The target is a bacterial Arm DNA-binding domain-containing protein, and the sequence here may be just one domain of it. The site spans several strands and a neighboring helix, where aromatic and aliphatic side chains lie among charged ones.

Target sequence: MPKRTVPLTDIQVRNIKPQQKEIKLFDGGGLFLLVTPAGGKLWRLKYRFDGKDKKLSFGAYPEISLLAARQKRDEARA

Starting binder, a 121-residue nanobody: QVQLVESGGRLVQTGGSLRLSCAASGDDISRYNMGWFRQAPGKEREFVAAISRKRGFPYYADSVAGRFTISRDNAKNTVALQMNSLKPEDTAIYYCAAPGRLGEPDPSDYWGQGTQVTVSS

Folding the sequences together gives this model.
Amino acid sequence: MPKRTVPLTDIQVRNIKPQQKEIKLFDGGGLFLLVTPAGGKLWRLKYRFDGKDKKLSFGAYPEISLLAARQKRDEARA
Amino acid sequence: QVQLVESGGRLVQTGGSLRLSCAASGDDISRYNMGWFRQAPGKEREFVAAISRKRGFPYYADSVAGRFTISRDNAKNTVALQMNSLKPEDTAIYYCAAPGRLGEPDPSDYWGQGTQVTVSS
């Protein structure tokens, strides 16, 4: 059975706890939430520049909601 | 079709502030995503900040988030980068750009000639 990215939920984003290593939670379309060991929850978008993978920062949860992060992803990719 | 000219780069002390400006001509910047990139000697050009054409969403590199603010003035056809709490690591040539897609900028997009920012300790 092929795998596909399951979109995040608000509950997942709110409740995810930091660990010793960074955690990436993917929402699809290149958008992910980076959970730092210090407890930061940072929205990022994967992109390519000059043949290399790079990341755009969209800001931090909760100031940037999951819905807002998705809107930023869609507009950045359009 | 659009030409971009940066200004405002100069020598400043660590902890100082600086405002860069990008004047556009030949087309309205409202038609473009606008952004700032920088390149230090011997390093790759890196993303600094961008503002989307539709809703004006700002985007920042982690290294500058909270210190830099991008803004757009469609009436004056300019984009600005307010740079606060400057560090020696911010020393670079800063380029204004009008990338076709924020998520996939291309060297063939529209680019300015650059303005030098030097942050001394």
């Amino acid at each position: 059975m092929p795998k596909r990215t399951v979109p995040l939920t608000d509950i997942q984003v709110r409740n995810i706890k930091p660990q010793q290593k960074e955690i990436k939670l993917f929402d699809g379309g290149g958008l992910f939430l980076l959970v730092t060991p210090a407890g930061g929850k940072l929205w990022r978008l994967k992109y390519r520049f000059d043949g290399k993978d790079k990341k755009l920062s969209f800001g931090a949860y909760p100031e940037i909601s999951l819905l807002a992060a998705r809107q930023k992803r869609d507009e950045a990719r359009a | 079709q659009v030409q971009l000219v940066e200004s405002g780069g100069r020598l400043v002390q660590t902890g100082g502030s600086l405002r860069l400006s990008c004047a556009a001509s030949g087309d309205d910047i409202s038609r473009y995503n606008m952004g700032w990139f920088r390149q230090a000697p011997g390093k790759e050009r890196e993303f600094v900040a961008a503002i989307s054409r539709k809703r004006g969403f700002p985007y920042y590199a982690d290294s500058v988030a909270g210190r830099f603010t991008i803004s757009r003035d469609n009436a004056k056809n300019t984009v600005a980068l307010q740079m606060n709490s400057l560090k020696p690591e911010d020393t670079a040539i800063y380029y204004c750009a009008a990338p076709g897609r924020l998520g996939e900028p291309d060297p063939s997009d529209y680019w300015g000639q650059g303005t030098q920012v030097t942050v001394s300790s």

Residues are numbered sequentially along each chain, not by an antibody scheme. Every structure and every change in binding described here is a computed prediction, not a measurement.

At the outset, the nanobody's CDR2 lies against the target's helix at Gln71, Lys72, Glu75 and Ala76, while CDR3 reaches Ala76 and the strand residues Tyr47 and Phe49. The framework covers more of the target's strands and forms salt bridges with their basic residues. Each design is made from, and compared with, the best so far, called the template.

The first design swaps Arg55 to His and Tyr59 to His, both in CDR2, and its engagement with the target likely fades sharply. In the template, Arg55 forms a salt bridge with the target's Glu75, while Tyr59 rests against its Phe58, Lys72 and Ala76. Histidine is shorter than either and mostly uncharged, so it may fill neither role. The model cannot place this variant reliably.

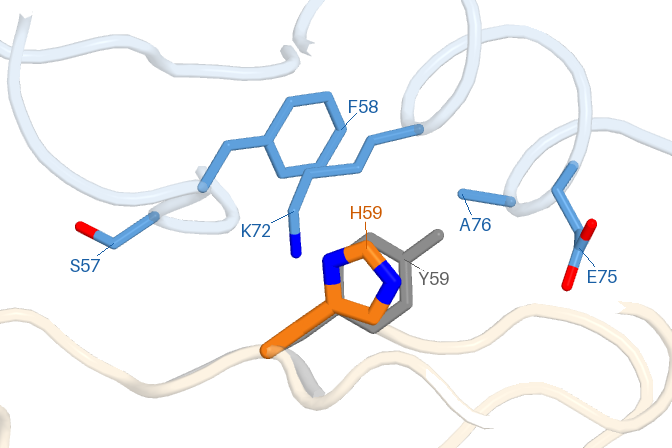
Tyr59 to His, overlaid on the template's pose near target Phe58, Lys72 and Ala76, with the old side chain gray, the new one orange and target residues blue. Throughout, dashed lines are the polar contacts of just the one model drawn; the description keeps to bonds found in a majority of the models.

Against the target, Ser52 to His in CDR2 with Gly103 to Trp in CDR3 makes for a worse predicted binder. Ser52 hydrogen-bonds to the target's Glu75, and Gly103 pairs backbone to backbone with its Ala76. Both swaps put rings where small residues sit close to the target, so crowding is plausible, though no dependable structure emerges to show it.

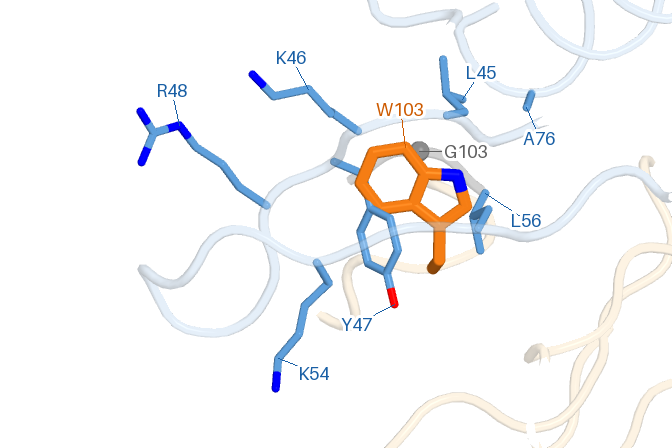
Gly103 to Trp, overlaid on the template's pose near target Tyr47, Leu56 and Ala76.

With Gly103 to Ser alone, predicted affinity is roughly maintained. Serine keeps the backbone pairing, adds a hydrogen bond to the backbone of target Ala76 and touches Arg77. A small side chain seems to fit, but the extra contacts bring no clear gain and the template keeps glycine.

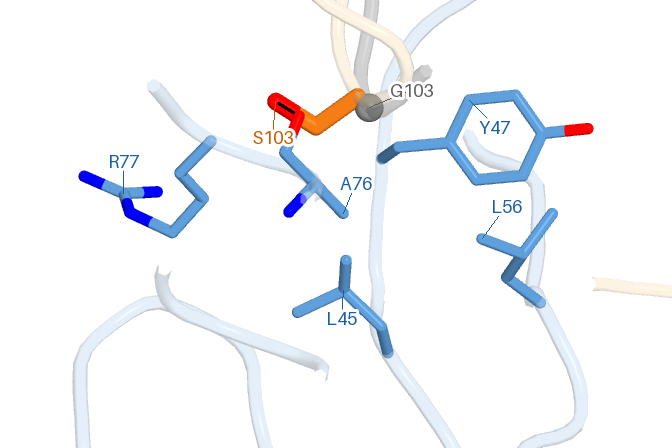
Gly103 to Ser, with target Tyr47, Ala76 and Arg77.

When Ser52 goes to Gln and CDR3's Glu104 to Phe, engagement likely weakens. Glu104 only grazes the target's Arg48, so it has little contact to lose, whereas the longer glutamine may disturb Ser52's close fit to target Glu75. The binding mode is uncertain, and neither swap can be singled out.

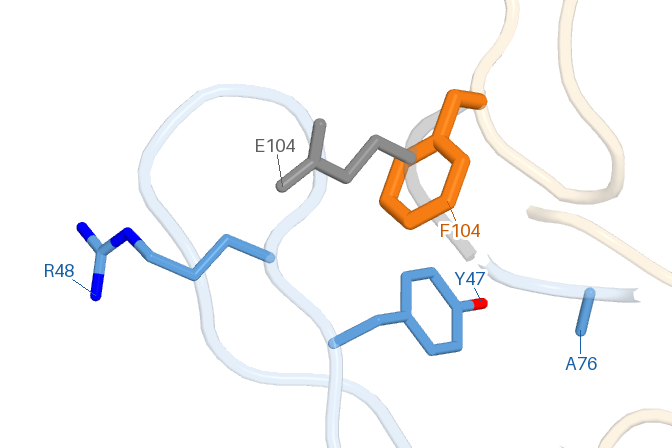
Glu104 to Phe, with target Tyr47, Arg48 and Ala76.

Leu102 to Ile with Glu104 to Arg, both in CDR3, makes for a better predicted binder. Arg104 lies against the target's Tyr47 and Phe49, aromatic rings that suit its long chain and flat, positive tip. Ile102 still touches target Ala76, but the loop's backbone pairing with that residue is lost, and Gly103 bonds to target Tyr47 instead. The pair may reseat the loop more favorably, and this design becomes the template.

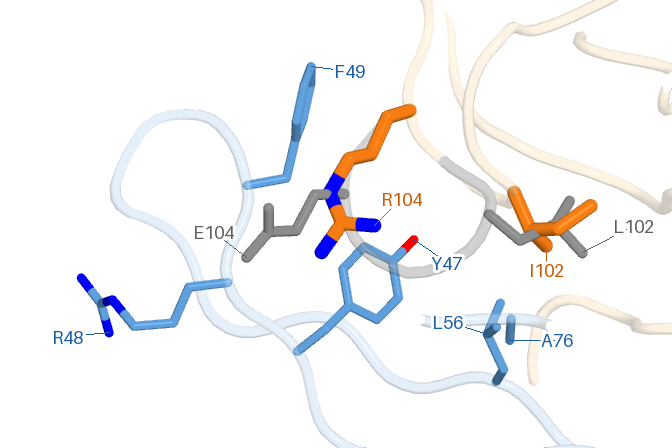
Leu102 to Ile and Glu104 to Arg, with target Tyr47, Phe49 and Ala76.

With Phe57 to Asp in CDR2 and Arg104 to Ser, predicted affinity decreases steeply. Phe57 covers the target's Gln71, Lys72 and Glu75, and aspartate offers far less surface while bringing negative charge near that glutamate. Serine is probably too short to replace Arg104 on the target's aromatic rings. No trustworthy pose is found.

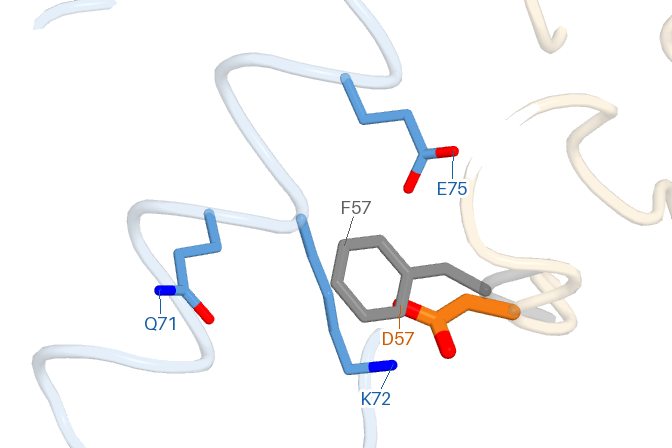
Phe57 to Asp, with target Gln71, Lys72 and Glu75.

The next design swaps Pro105 to Trp in CDR3, and engagement likely intensifies. Both residues contact the target's Phe49, so the partner is unchanged, but the broad indole presumably covers that ring more fully than proline does. Trp105 joins the template.

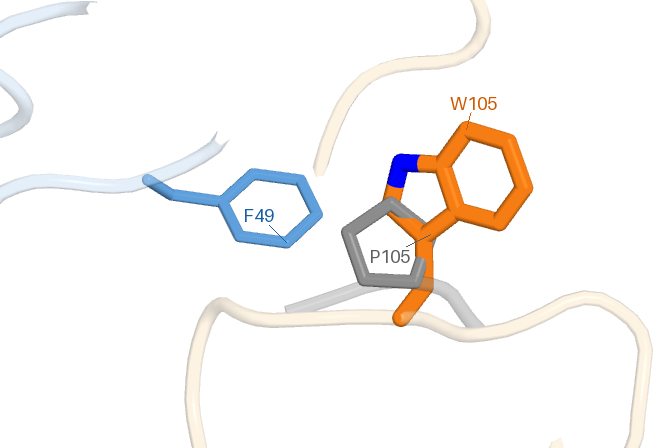
Pro105 to Trp, with target Phe49.

Against the target, Phe57 to Trp with Pro58 to Thr in CDR2 makes for a stronger predicted binder. Trp57 lays a larger ring over the same stretch of target helix, and Thr58 retains the backbone hydrogen bond to target Lys72. Elsewhere, Arg55 loses its backbone bond to target Glu75, Tyr59 gains a hydrogen bond to that glutamate, and CDR3's Arg101 bonds to the backbone of target Arg77 and Ala78. The benefit may come from this wider adjustment, and both swaps carry forward.

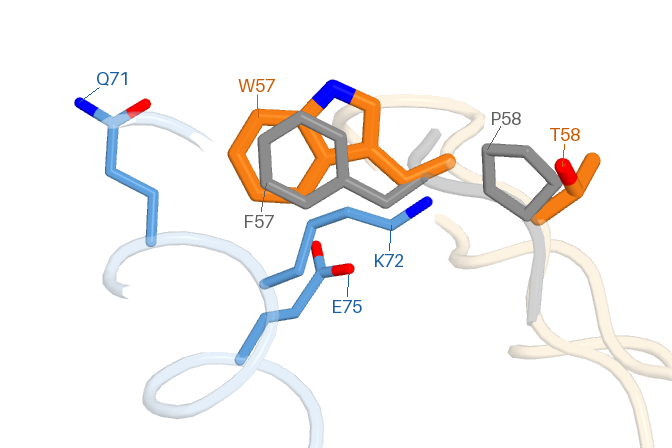
Phe57 to Trp and Pro58 to Thr, with target Gln71, Lys72 and Glu75.

For Tyr59 to Met with Ile102 to Leu, predicted affinity falls a long way. Methionine is hydrophobic but lacks the ring and hydroxyl with which Tyr59 engages the target's Phe58, Lys72 and Glu75. Leucine changes the shape that meets target Ala76. Either could matter, and the modelled complex is too uncertain to separate them.

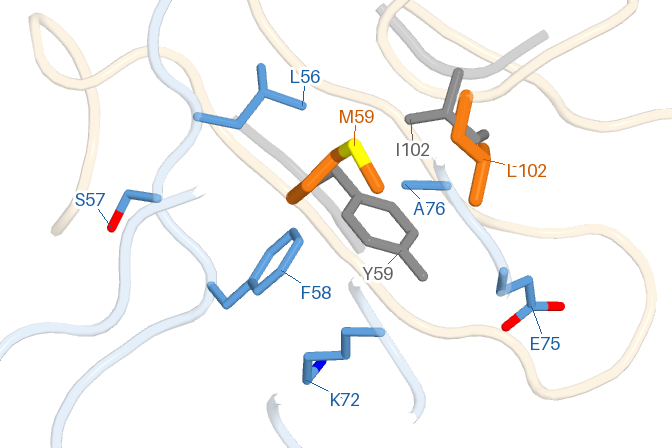
Tyr59 to Met and Ile102 to Leu, with target Phe58, Lys72, Glu75 and Ala76.

With Arg104 to Leu and Trp105 to Val, engagement likely fades markedly. Leu104 still touches the target's Tyr47 and Phe49, but lacks the hydrogen bond that Arg104 by now makes to the backbone of target Ala76. Val105 has no lasting contact with the target, probably because it is too short to reach Phe49.

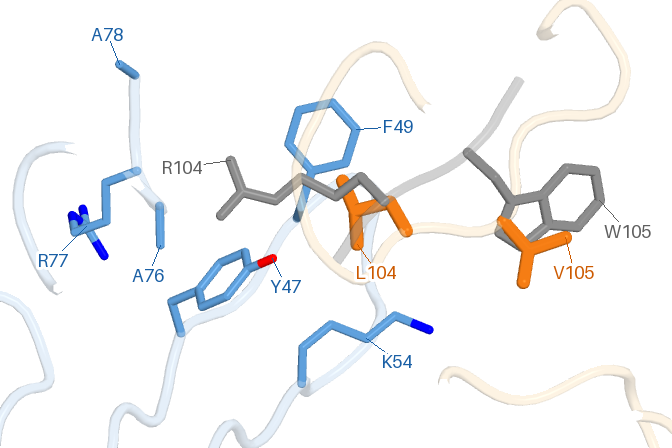
Arg104 to Leu and Trp105 to Val, with target Tyr47, Phe49 and Ala76.

Ser52 to Ile with Gly103 to Val makes for a much poorer predicted binder. Ile52 touches the target's Glu75 but has no hydroxyl to bond with it. Val103 presses on target Tyr47 and Leu56, giving up the backbone bond to Tyr47. Framework Asp62 gains contact with target Lys55, yet Tyr59 loses its bond to Glu75, Arg101 its bond to Arg77, and Arg104 its packing on Tyr47. The added bulk appears to displace useful neighbors.

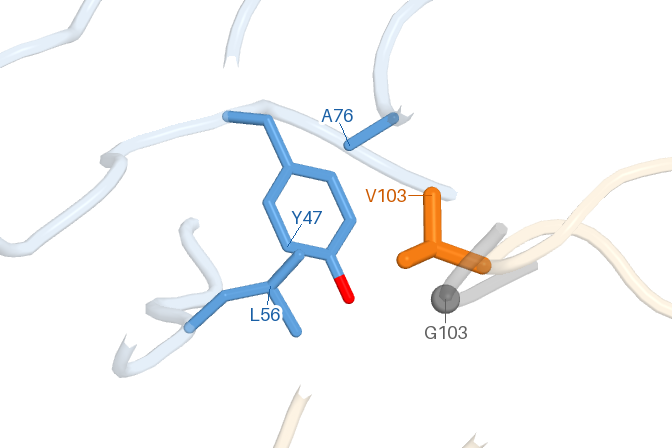
Gly103 to Val, with target Tyr47, Leu56 and Ala76.

With Tyr59 to Thr alone, predicted affinity drops greatly, and no reliable pose remains. Threonine has a hydroxyl, but probably cannot span the gap between the target's Phe58 and its helix as tyrosine does. Here the loss can be assigned to position 59 itself.

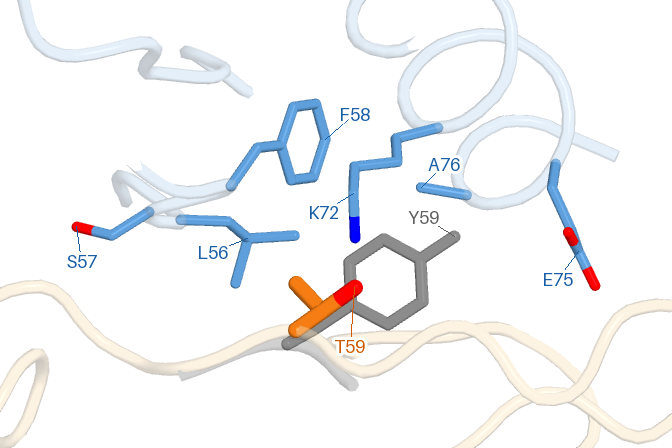
Tyr59 to Thr, with target Phe58, Lys72, Glu75 and Ala76.

When Thr58 goes to Val and Tyr59 to Phe, engagement likely falls off sharply. Val58 keeps the backbone bond to the target's Lys72, and Phe59 keeps tyrosine's packing but loses its hydrogen bonds to the target's Lys72 backbone and Glu75. Trp57 also leaves target Gln71, and Arg101 releases Ala78. This suggests that a ring alone is insufficient at 59, although valine may share the blame.

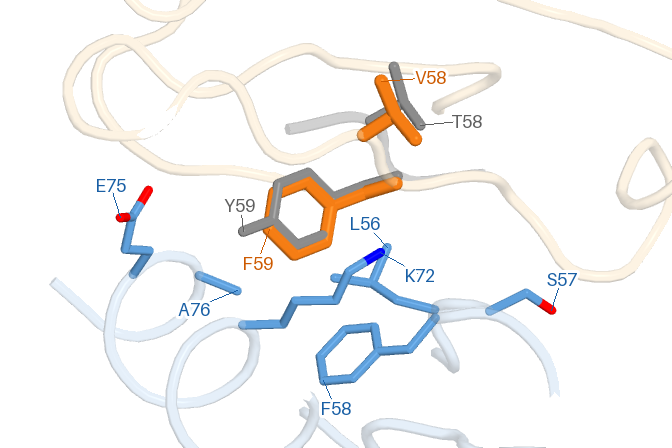
Tyr59 to Phe and Thr58 to Val, with target Phe58, Lys72, Glu75 and Ala76.

Against the target, Ser52 to Thr with Arg104 to Leu makes for a far weaker predicted binder. Thr52 preserves serine's contacts with target Glu75. Leu104 touches target Phe49 and Lys54 and bonds through its backbone to Tyr47, but arginine's link to Ala76 is gone. The nanobody shifts, restoring Arg55's backbone bond to Glu75 while breaking the bonds from Tyr59 to Glu75 and Arg101 to Ala78. Losing arginine is a plausible cause, though it is not isolated.

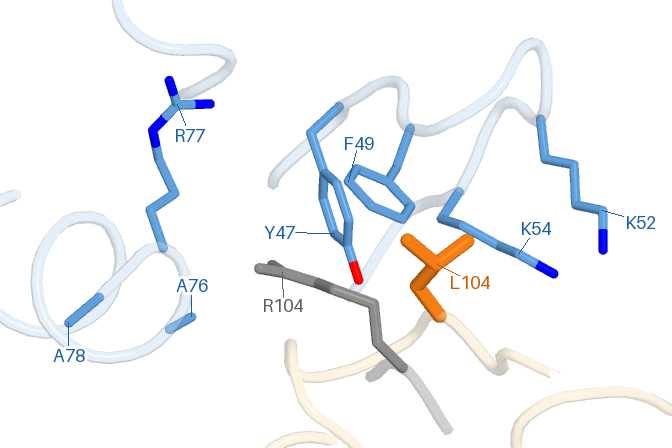
Arg104 to Leu, with target Tyr47, Phe49, Lys54 and Ala76.

With Ile102 to Leu alone, predicted affinity decreases substantially. Leucine touches the target's Glu75 as well as Ala76, but Tyr59 loses its packing on Ala76, and Arg101 and Arg104 lose their bonds to the target backbone at Ala78 and Ala76, respectively. Isoleucine, which branches nearer the backbone, may hold the loop in the shape these neighbors need.

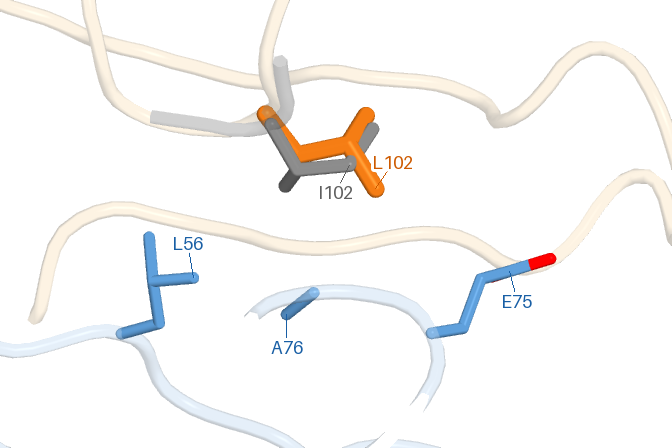
Ile102 to Leu, with target Leu56, Glu75 and Ala76.

With Tyr59 to Glu and Trp105 to Val, engagement likely diminishes severely, and the model settles on no credible arrangement. The swaps remove the rings that meet the target's Phe58 and Phe49. Glutamate may also be repelled by target Glu75, to which tyrosine hydrogen-bonds.

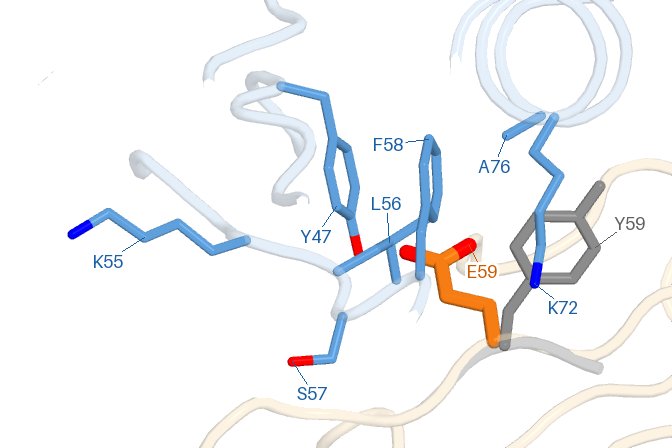
Tyr59 to Glu, overlaid on the template's pose near target Phe58, Lys72 and Ala76.

The best design overall carries Phe57 to Trp, Pro58 to Thr, Leu102 to Ile, Glu104 to Arg and Pro105 to Trp. It is predicted to bind far better than the starting nanobody, and its interface is modelled with confidence.

Final sequence: QVQLVESGGRLVQTGGSLRLSCAASGDDISRYNMGWFRQAPGKEREFVAAISRKRGWTYYADSVAGRFTISRDNAKNTVALQMNSLKPEDTAIYYCAAPGRIGRWDPSDYWGQGTQVTVSS

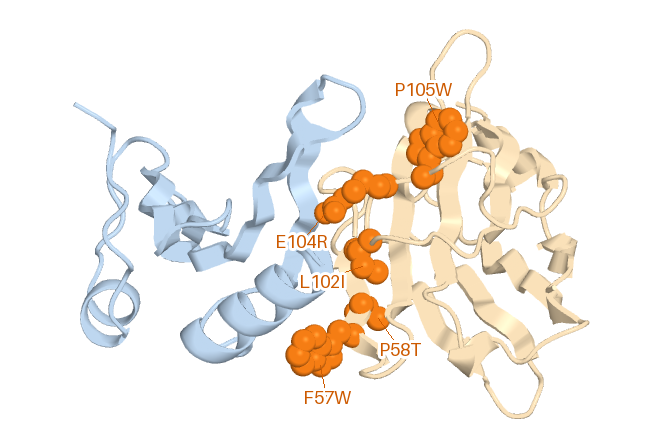
The whole final complex, with the target pale blue, the binder pale orange and side chains that differ from the start as orange spheres.

The predictions favor a binder that covers both the target's helix and its aromatic strand residues, tied down by hydrogen bonds. In CDR2, that means tryptophan at 57 over target Gln71, Lys72 and Glu75, accompanied by Thr58, and a small hydroxyl-bearing Ser52 at target Glu75. Tyr59 supplies both a ring for target Phe58 and a hydroxyl for the helix, and every design replacing it fares far worse.

In CDR3, they favor Ile102 against target Ala76, a small residue at 103, Arg104 across target Tyr47 and Phe49, and a large aromatic at 105 on Phe49, with Arg101 reaching the backbone at the target's end. The untested framework contacts remain: Glu44 with target Lys52, Phe47 with Leu56, Tyr60 with Ser57 and Asp62 with Arg44. The predictions argue against leucine at 102 in this final loop and, mostly from paired swaps, against bulk at 52 or 103, acidic residues at 57 or 59, and shorter side chains at 104 or 105.